# Side-chain substitutions in a minibinder against dihydrolipoamide acyltransferase

The target was dihydrolipoamide acyltransferase from Pseudomonadota.

Target sequence: MTQLLEIRLPSMPECWESCGACGDEEVLVAEILISPGDQVQFDDPLITLETDKTTLDIPSPYSGVVVDLHIAVGDPIGEGDLILRLRRG

Starting binder sequence: PFRFDIENLEDPEVREIFREHYPRFLQHIREQLGGGEASEEQIDGEFYIFYRYFRARYRARKAAQ

Modelled complex:
Amino acid sequence: MTQLLEIRLPSMPECWESCGACGDEEVLVAEILISPGDQVQFDDPLITLETDKTTLDIPSPYSGVVVDLHIAVGDPIGEGDLILRLRRG
Amino acid sequence: PFRFDIENLEDPEVREIFREHYPRFLQHIREQLGGGEASEEQIDGEFYIFYRYFRARYRARKAAQ
Repeated sequence: MTQLLEIRLPSMPECWESCGACGDEEVLVAEILISPGDQVQFDDPLITLETDKTTLDIPSPYSGVVVDLHIAVGDPIGEGDLILRLRRG
Repeated sequence: PFRFDIENLEDPEVREIFREHYPRFLQHIREQLGGGEASEEQIDGEFYIFYRYFRARYRARKAAQ
């Protein structure tokens, strides 16, 4: 039996001026590129996020099958929020 | 299986940041996963998402300057 893995939006350990990646801009789910039941591979894009500054994707860190989604297009998403669950395989 | 390795990061500026702050970033990742029970695969995967998110935000901030 394979492990069920959670994929979350990362949180920053501390915001400090020299880190270069910290900021308070809102992050919205712009696109969802996969559906429950889809097989994904390492580095496949799962969702696209949008901020005032840029658009970015969240890639899969594992190969596996998408179990469920916990976000929807247009949702604001915060650090540590669950995006989806993946069954490794 | 994927292994997260700072020396393989393609962005040299982000690679240096990760090299400098590795112990803090690793501790942060372990805390997010519930301490010492997370597998190596979970730690590496979480680190990869963290790197991709960090890199994207870092590049956006640099472009805005």

All structures and binding outcomes described here were computed, and none was measured.

## The surface around target P59, P61 and L56

The first candidate changed the binder from Y to H at position 48, I to L at position 49 and R to H at position 61. It ranked better than the starting design and became the incumbent, carrying all three substitutions forward. In the binder's second helix, H48 kept the tyrosine's packing against target F42 and its hydrogen bond to target D43, but left target P59. L49 took up that proline while still covering target P10 and P61. H61 exchanged the arginine's hydrogen bonds to the backbone of target G20 and C22 for contact with target C19. Leucine may have suited the nonpolar, proline-rich surface, although no substitution could be credited alone.

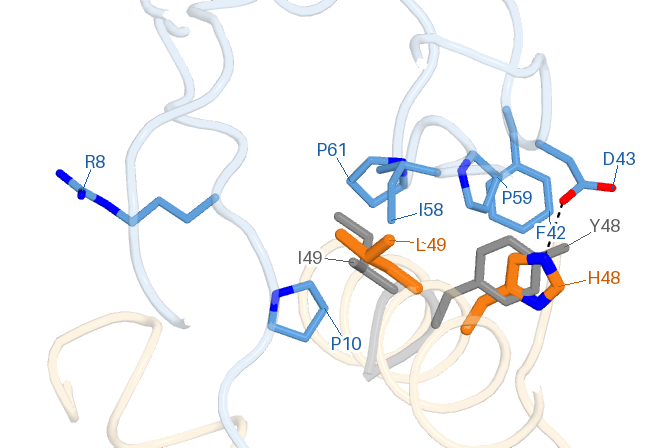
I to L at position 49 and Y to H at position 48, with old side chains gray, new ones orange and target residues, including P10, F42, D43 and P59, blue. Here and below, any dashes link polar atoms that lie close in one sampled model; a bond that most other predictions lack is treated as absent in the text.

The second candidate combined S to A at position 39, G to S at position 45 and R to E at position 57. It ranked far worse than the incumbent. No reliable bound arrangement emerged, so only the old contacts could be examined. Binder S39 and G45 had only grazed the target, whereas R57 had lain against target M12 and L56 and formed a salt bridge with target E25. Charge reversal beside that glutamate was one plausible cause.

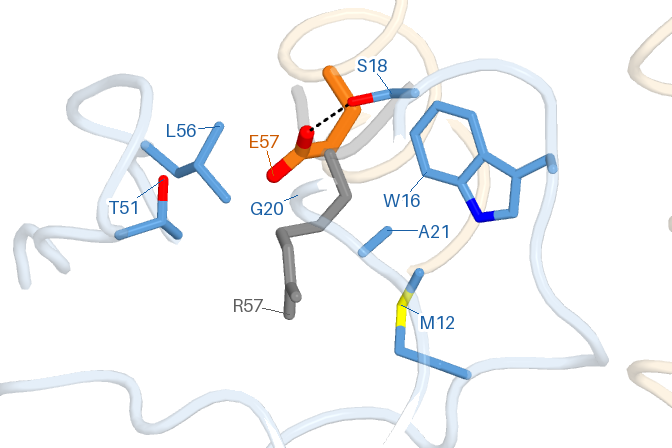
R to E at position 57, shown with target M12, G20, A21 and L56.

Substituting G to Y at position 45, Y to M at position 53 and R to N at position 57 was predicted to be very harmful. Binder Y45 reached target I7 and P61 and hydrogen-bonded to the backbone of target P59, while M53 kept the former tyrosine's partners. However, the short, neutral N57 lost the salt bridge and touched only target A21, and binder Q42 and E46 both left target Y62. The new contacts apparently did not make up for these losses.

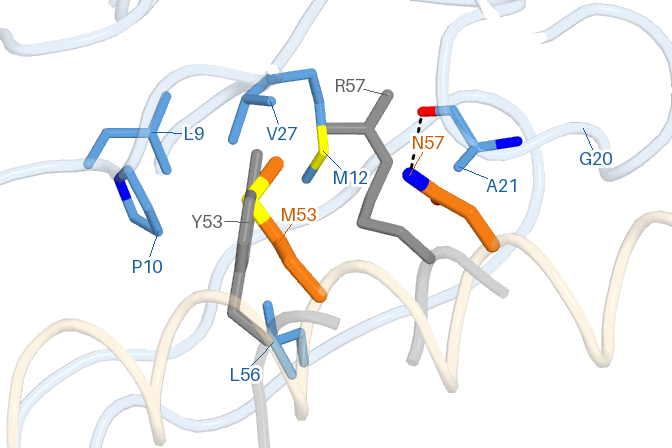
Y to M at position 53 and R to N at position 57, near target L9, P10, M12, A21 and L56.

With Q to E at position 42, E to H at position 46 and H to R at position 61, the next candidate ranked worse. Binder E42 and H46 both stayed on target Y62, and E42 added hydrogen bonds to that residue and to target Q3. R61 traded target C19 for target C22 and paired with target E25, while binder R57 lost its contact with target L56. These changes offered no clear explanation for the decline.

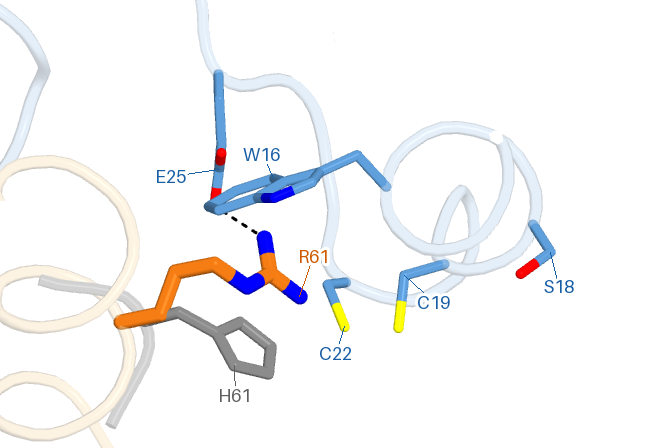
H to R at position 61, beside target C19, C22 and E25.

## The nonpolar patch at target M12, P13 and W16

A candidate bearing F to V at position 25, L to F at position 33 and A to V at position 56 ranked far worse. In the binder's first helix, F25 had rested on target P13, whereas V25 met target W16 instead. Position 33 remained peripheral and position 56 stayed on target L56, but binder Y53 lost target M12. Removing the ring from the proline may have mattered, as may placing two valines, which are poor helix formers, within helices.

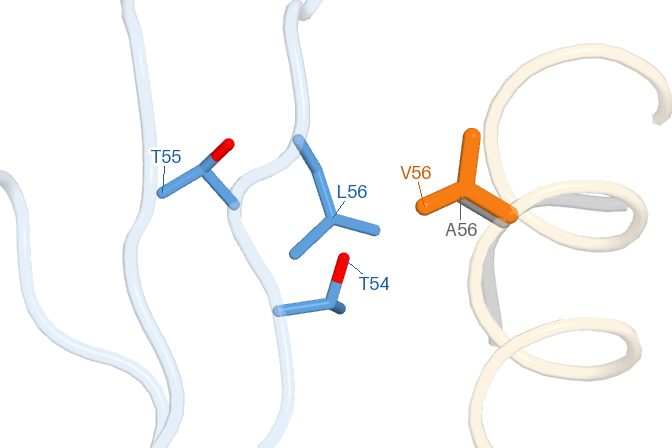
A to V at position 56, next to target T54, T55 and L56.

The combination of Y to F at position 53, Y to F at position 58 and Q to D at position 65 was predicted to be strongly harmful. Binder F53 retained target L9, P10 and L56 but lost M12, and the ring at position 58 moved from target W16 to C19. Position 65 made no lasting contact in either form. The two ring substitutions removed only hydroxyl groups, yet may have unsettled the nearby packing, since binder R57 also left target L56.

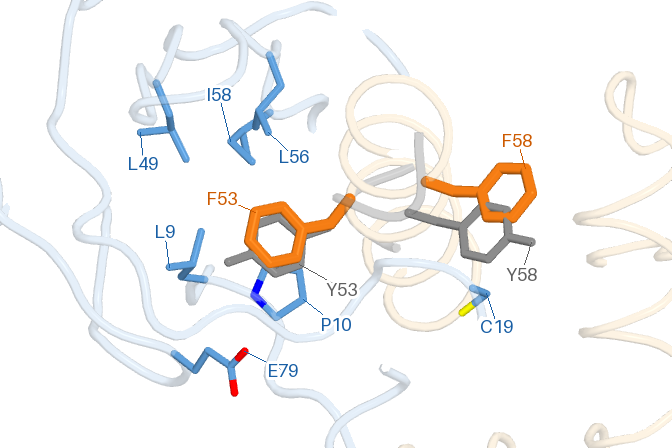
Y to F at positions 53 and 58, with target L9, P10, C19 and L56.

## The edges at target Y62 and F42

The seventh candidate introduced H to K at position 21, Q to Y at position 42 and G to V at position 45, and ranked far worse. Binder K21 gained contact with target W16. V45 settled against target P61 and Y62, but binder positions 42 and 46 both lost that tyrosine, as they had in the candidate with Y45. The repetition suggested that a bulky side chain at position 45 displaced its neighbours.

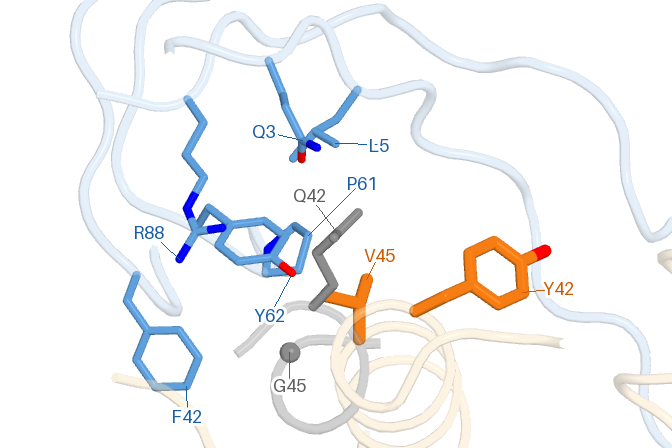
G to V at position 45 and Q to Y at position 42, near target L5, P61 and Y62.

Changing F to Y at position 2 and H to R at position 61 was predicted to be harmless but brought no gain, so the incumbent stayed. Either ring at binder position 2 lay against target F42. R61 left target C19 for G20 and A21 and hydrogen-bonded to the G20 backbone. This stretch of the target seemed able to accommodate either histidine or arginine.

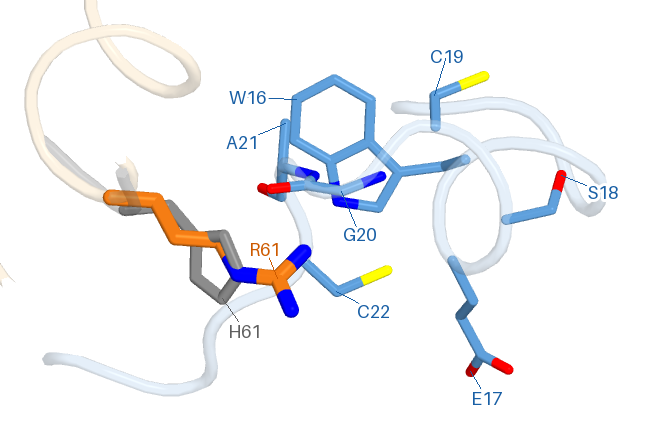
H to R at position 61, with target C19, G20 and A21.

The ninth candidate paired F to P at position 2 with E to N at position 46. It ranked better, and both substitutions passed into the new incumbent. Binder P2 kept the contact with target F42 and was joined there by P1, while N46 preserved the hydrogen bond to target Y62 without the glutamate's packing. Binder E41 now lay against that tyrosine and binder Q32 bonded to target S11, although H48 lost target D43 and R57 lost target L56. Proline stacks well on aromatic rings and may have stiffened the binder's terminus, but its effect could not be separated from that of removing the charge at position 46.

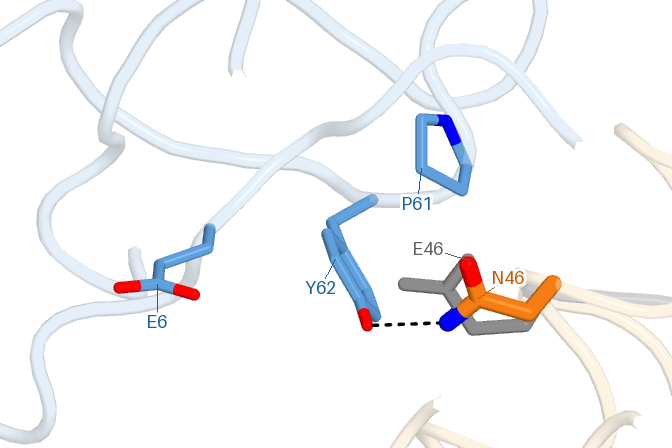
E to N at position 46, beside target E6, P61 and Y62.

## The target loop from R8 to E14

Against this incumbent, F to W at position 18, H to N at position 21 and F to M at position 50 together ranked far worse. Binder position 18 had no persistent contact before or after, and N21 stayed on target W16 as the histidine had. F50 had covered target M12 and P13, whereas M50 reached only M12. A flexible chain may have been a poor replacement for a broad, rigid ring.

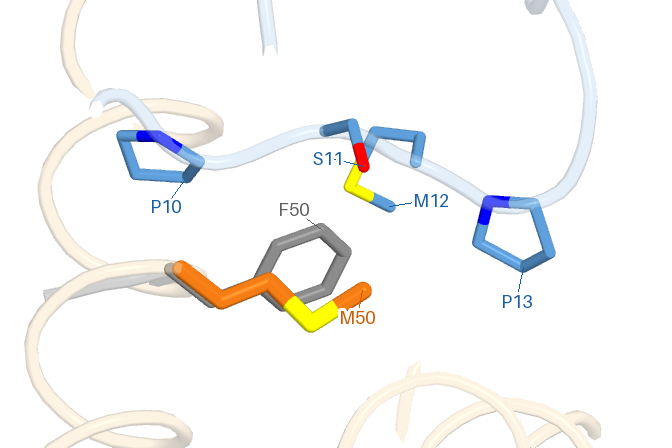
F to M at position 50, facing target P10, S11, M12 and P13.

A related candidate repeated F to W at position 18 and F to M at position 50, this time with R to M at position 24. The set was predicted to be very harmful. Here binder M50 touched both target M12 and P13, so loss of the proline contact could not explain both results. Binder M24 gave up the arginine's salt bridge to target E14, and binder Y53 lost target M12. Either shared substitution could also have disturbed the binder's own core.

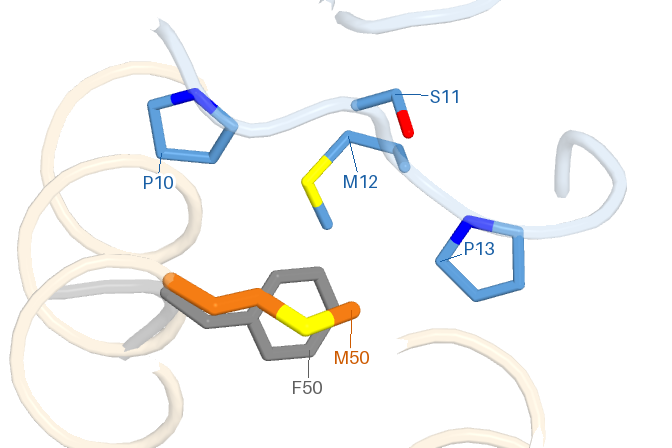
F to M at position 50, alongside the target segment from P10 to P13.

Next came L to Y at position 49, F to A at position 50 and F to Y at position 54, which ranked far worse. Binder Y49 extended to target I7, R8 and I58 and bonded to the R8 backbone, while Y54 bonded to the backbone of target S11 and M12. Meanwhile, A50 abandoned target M12 and P13, and binder H28 lost its hydrogen bonds to target S11. The added polar bonds probably could not replace the missing ring and the histidine's interactions.

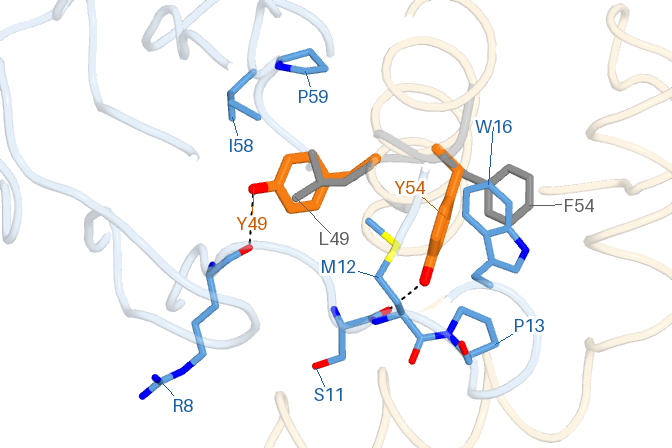
L to Y at position 49 and F to Y at position 54, with target R8, S11, M12 and I58.

The substitutions R to L at position 24, Q to M at position 42 and L to Y at position 49 were predicted to be harmful. Binder Y49 again spread further than leucine and bonded to the backbone of target R8. L24 kept target P13 but could not pair with target E14, and M42 kept target Y62 but lost L5. The missing salt bridge was a reasonable suspect, though the larger residue at position 49 may have had its own cost.

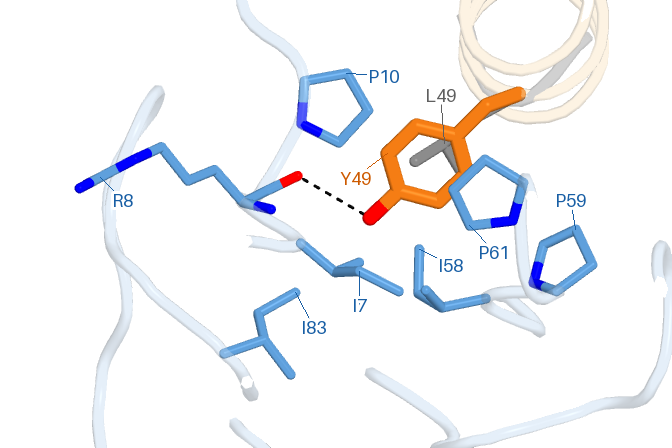
L to Y at position 49, among target I7, R8, P10, I58 and P59.

A candidate with Q to Y at position 42, L to V at position 49 and F to P at position 50 ranked far worse. It could not be placed on the target with confidence. Binder L49 and F50 had together covered target P10, M12, P13, P59 and P61. Because proline lacks the backbone hydrogen needed within a helix, it may have distorted the very segment that presented those side chains.

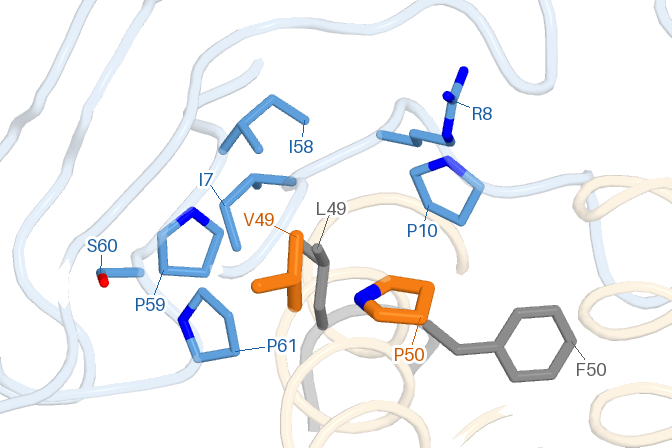
L to V at position 49 and F to P at position 50, shown with target P10, I58, P59 and P61.

When F to G at position 54 was combined with A to T at position 64, the design ranked worse. Binder F54 had sat among target M12, W16 and C19, whereas glycine only brushed the first two. Position 64 touched target K53 either way. The lost ring, perhaps with a more flexible helix, was the likelier cause, and new contacts from binder F18 and Y58 to target W16 may have partly compensated.

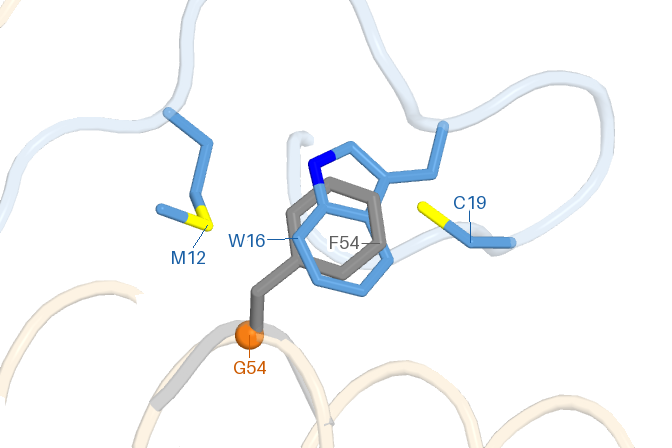
F to G at position 54, opposite target M12, W16 and C19.

## The charged rim at target E14, E25, D43 and R88

The sixteenth candidate carried R to V at position 24, G to D at position 45 and R to E at position 52, a set predicted to be severely harmful. Replacing the two arginines removed their salt bridges to target E14 and D43. Binder D45 formed a new one with target R88 and lay against target P61 and Y62, but binder E41 and Q42 lost their packing on that tyrosine. Poorer charge pairing and crowding at position 45 may both have contributed.

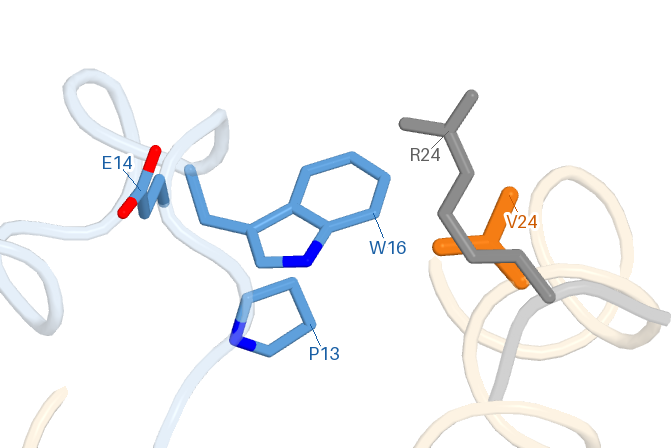
R to V at position 24, near target P13, E14 and W16.

Two reversions, L to I at position 49 and H to R at position 61, together ranked worse. Binder I49 kept target P10 but exchanged P59 and P61 for I58. In this incumbent, H61 had bonded to the backbone of target E17 and lain along S18 to G20. R61 instead reached target A21, C22 and E25, close to the like charge of target K53. Since arginine had appeared harmless in an earlier candidate, the isoleucine's altered packing was perhaps more important, although repulsion could not be excluded.

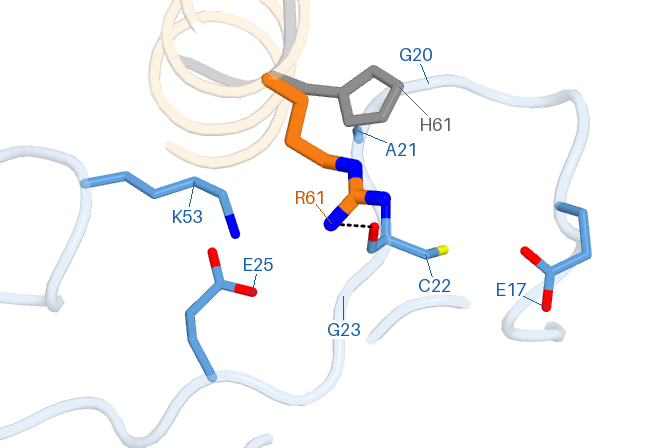
H to R at position 61, with target E17, A21, C22, E25 and K53.

The pair F to W at position 18 and E to D at position 41 was predicted to be harmful. Binder D41 preserved the salt bridge to target R88 but, being one carbon shorter, lost the glutamate's packing on target Y62 and R88. W18 again made no lasting target contact. Reach may therefore have mattered at position 41, unless the tryptophan imposed the cost from within the binder.

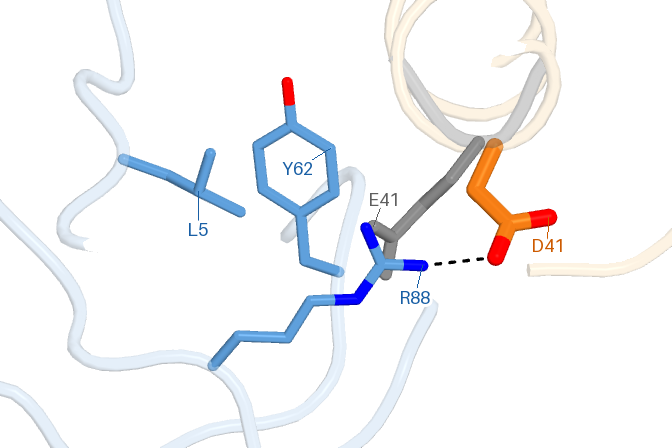
E to D at position 41, beside target L5, Y62 and R88.

Another candidate brought together H to F at position 21, F to Y at position 25 and R to E at position 57, and ranked far worse. As with the earlier E57 candidate, no dependable complex was obtained. Binder H21 and F25 had both touched target W16, and R57 had bonded to the backbone of target G20. An acid near target E25 was again a plausible cause, though it was never tested alone.

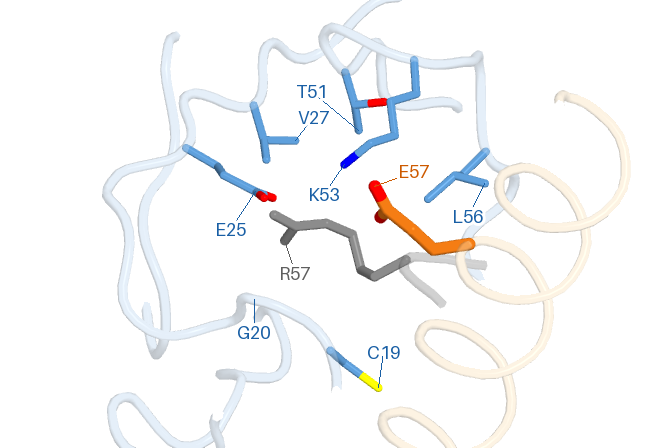
R to E at position 57, shown with target C19, G20, E25 and L56.

## The interface as a whole

The best design was the ninth candidate, which ranked far better than the start and had a confidently predicted interface. It carried F to P at position 2, E to N at position 46, Y to H at position 48, I to L at position 49 and R to H at position 61.

Final binder sequence: PPRFDIENLEDPEVREIFREHYPRFLQHIREQLGGGEASEEQIDGNFHLFYRYFRARYRAHKAAQ

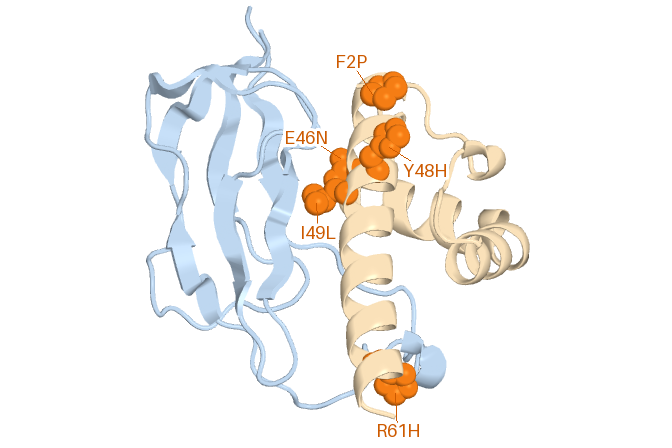
The whole final complex, with the target pale blue, the binder pale orange and the side chains that differ from the start as orange spheres.

The predictions favored a nonpolar centre on the binder's second helix: leucine at position 49 against target P10, P59 and P61, phenylalanines at 50 and 54 around target M12, and tyrosine at 53 reaching target L9 and L56. From the first helix, binder F25 covered target P13 and W16, and H28 hydrogen-bonded to target S11.

Around this centre, the favored binder had arginines at 24 and 52 facing target E14 and D43, another at 57 near target G20, and glutamate at 41 facing target R88. Binder Q42 and N46 met target Y62, P2 and H48 met target F42, and H61 lay along target C19.

The predictions disfavored candidates that replaced glycine at position 45, removed a ring at 25, 50 or 54, altered the tyrosine at 53, put tryptophan at 18, or neutralized or reversed those arginines. Because substitutions always came in groups, each of these preferences remained an inference. Added contacts alone were a poor guide to predicted binding: the salt bridge from binder R57 to target E25, absent from the best design, appeared in several candidates that ranked below it.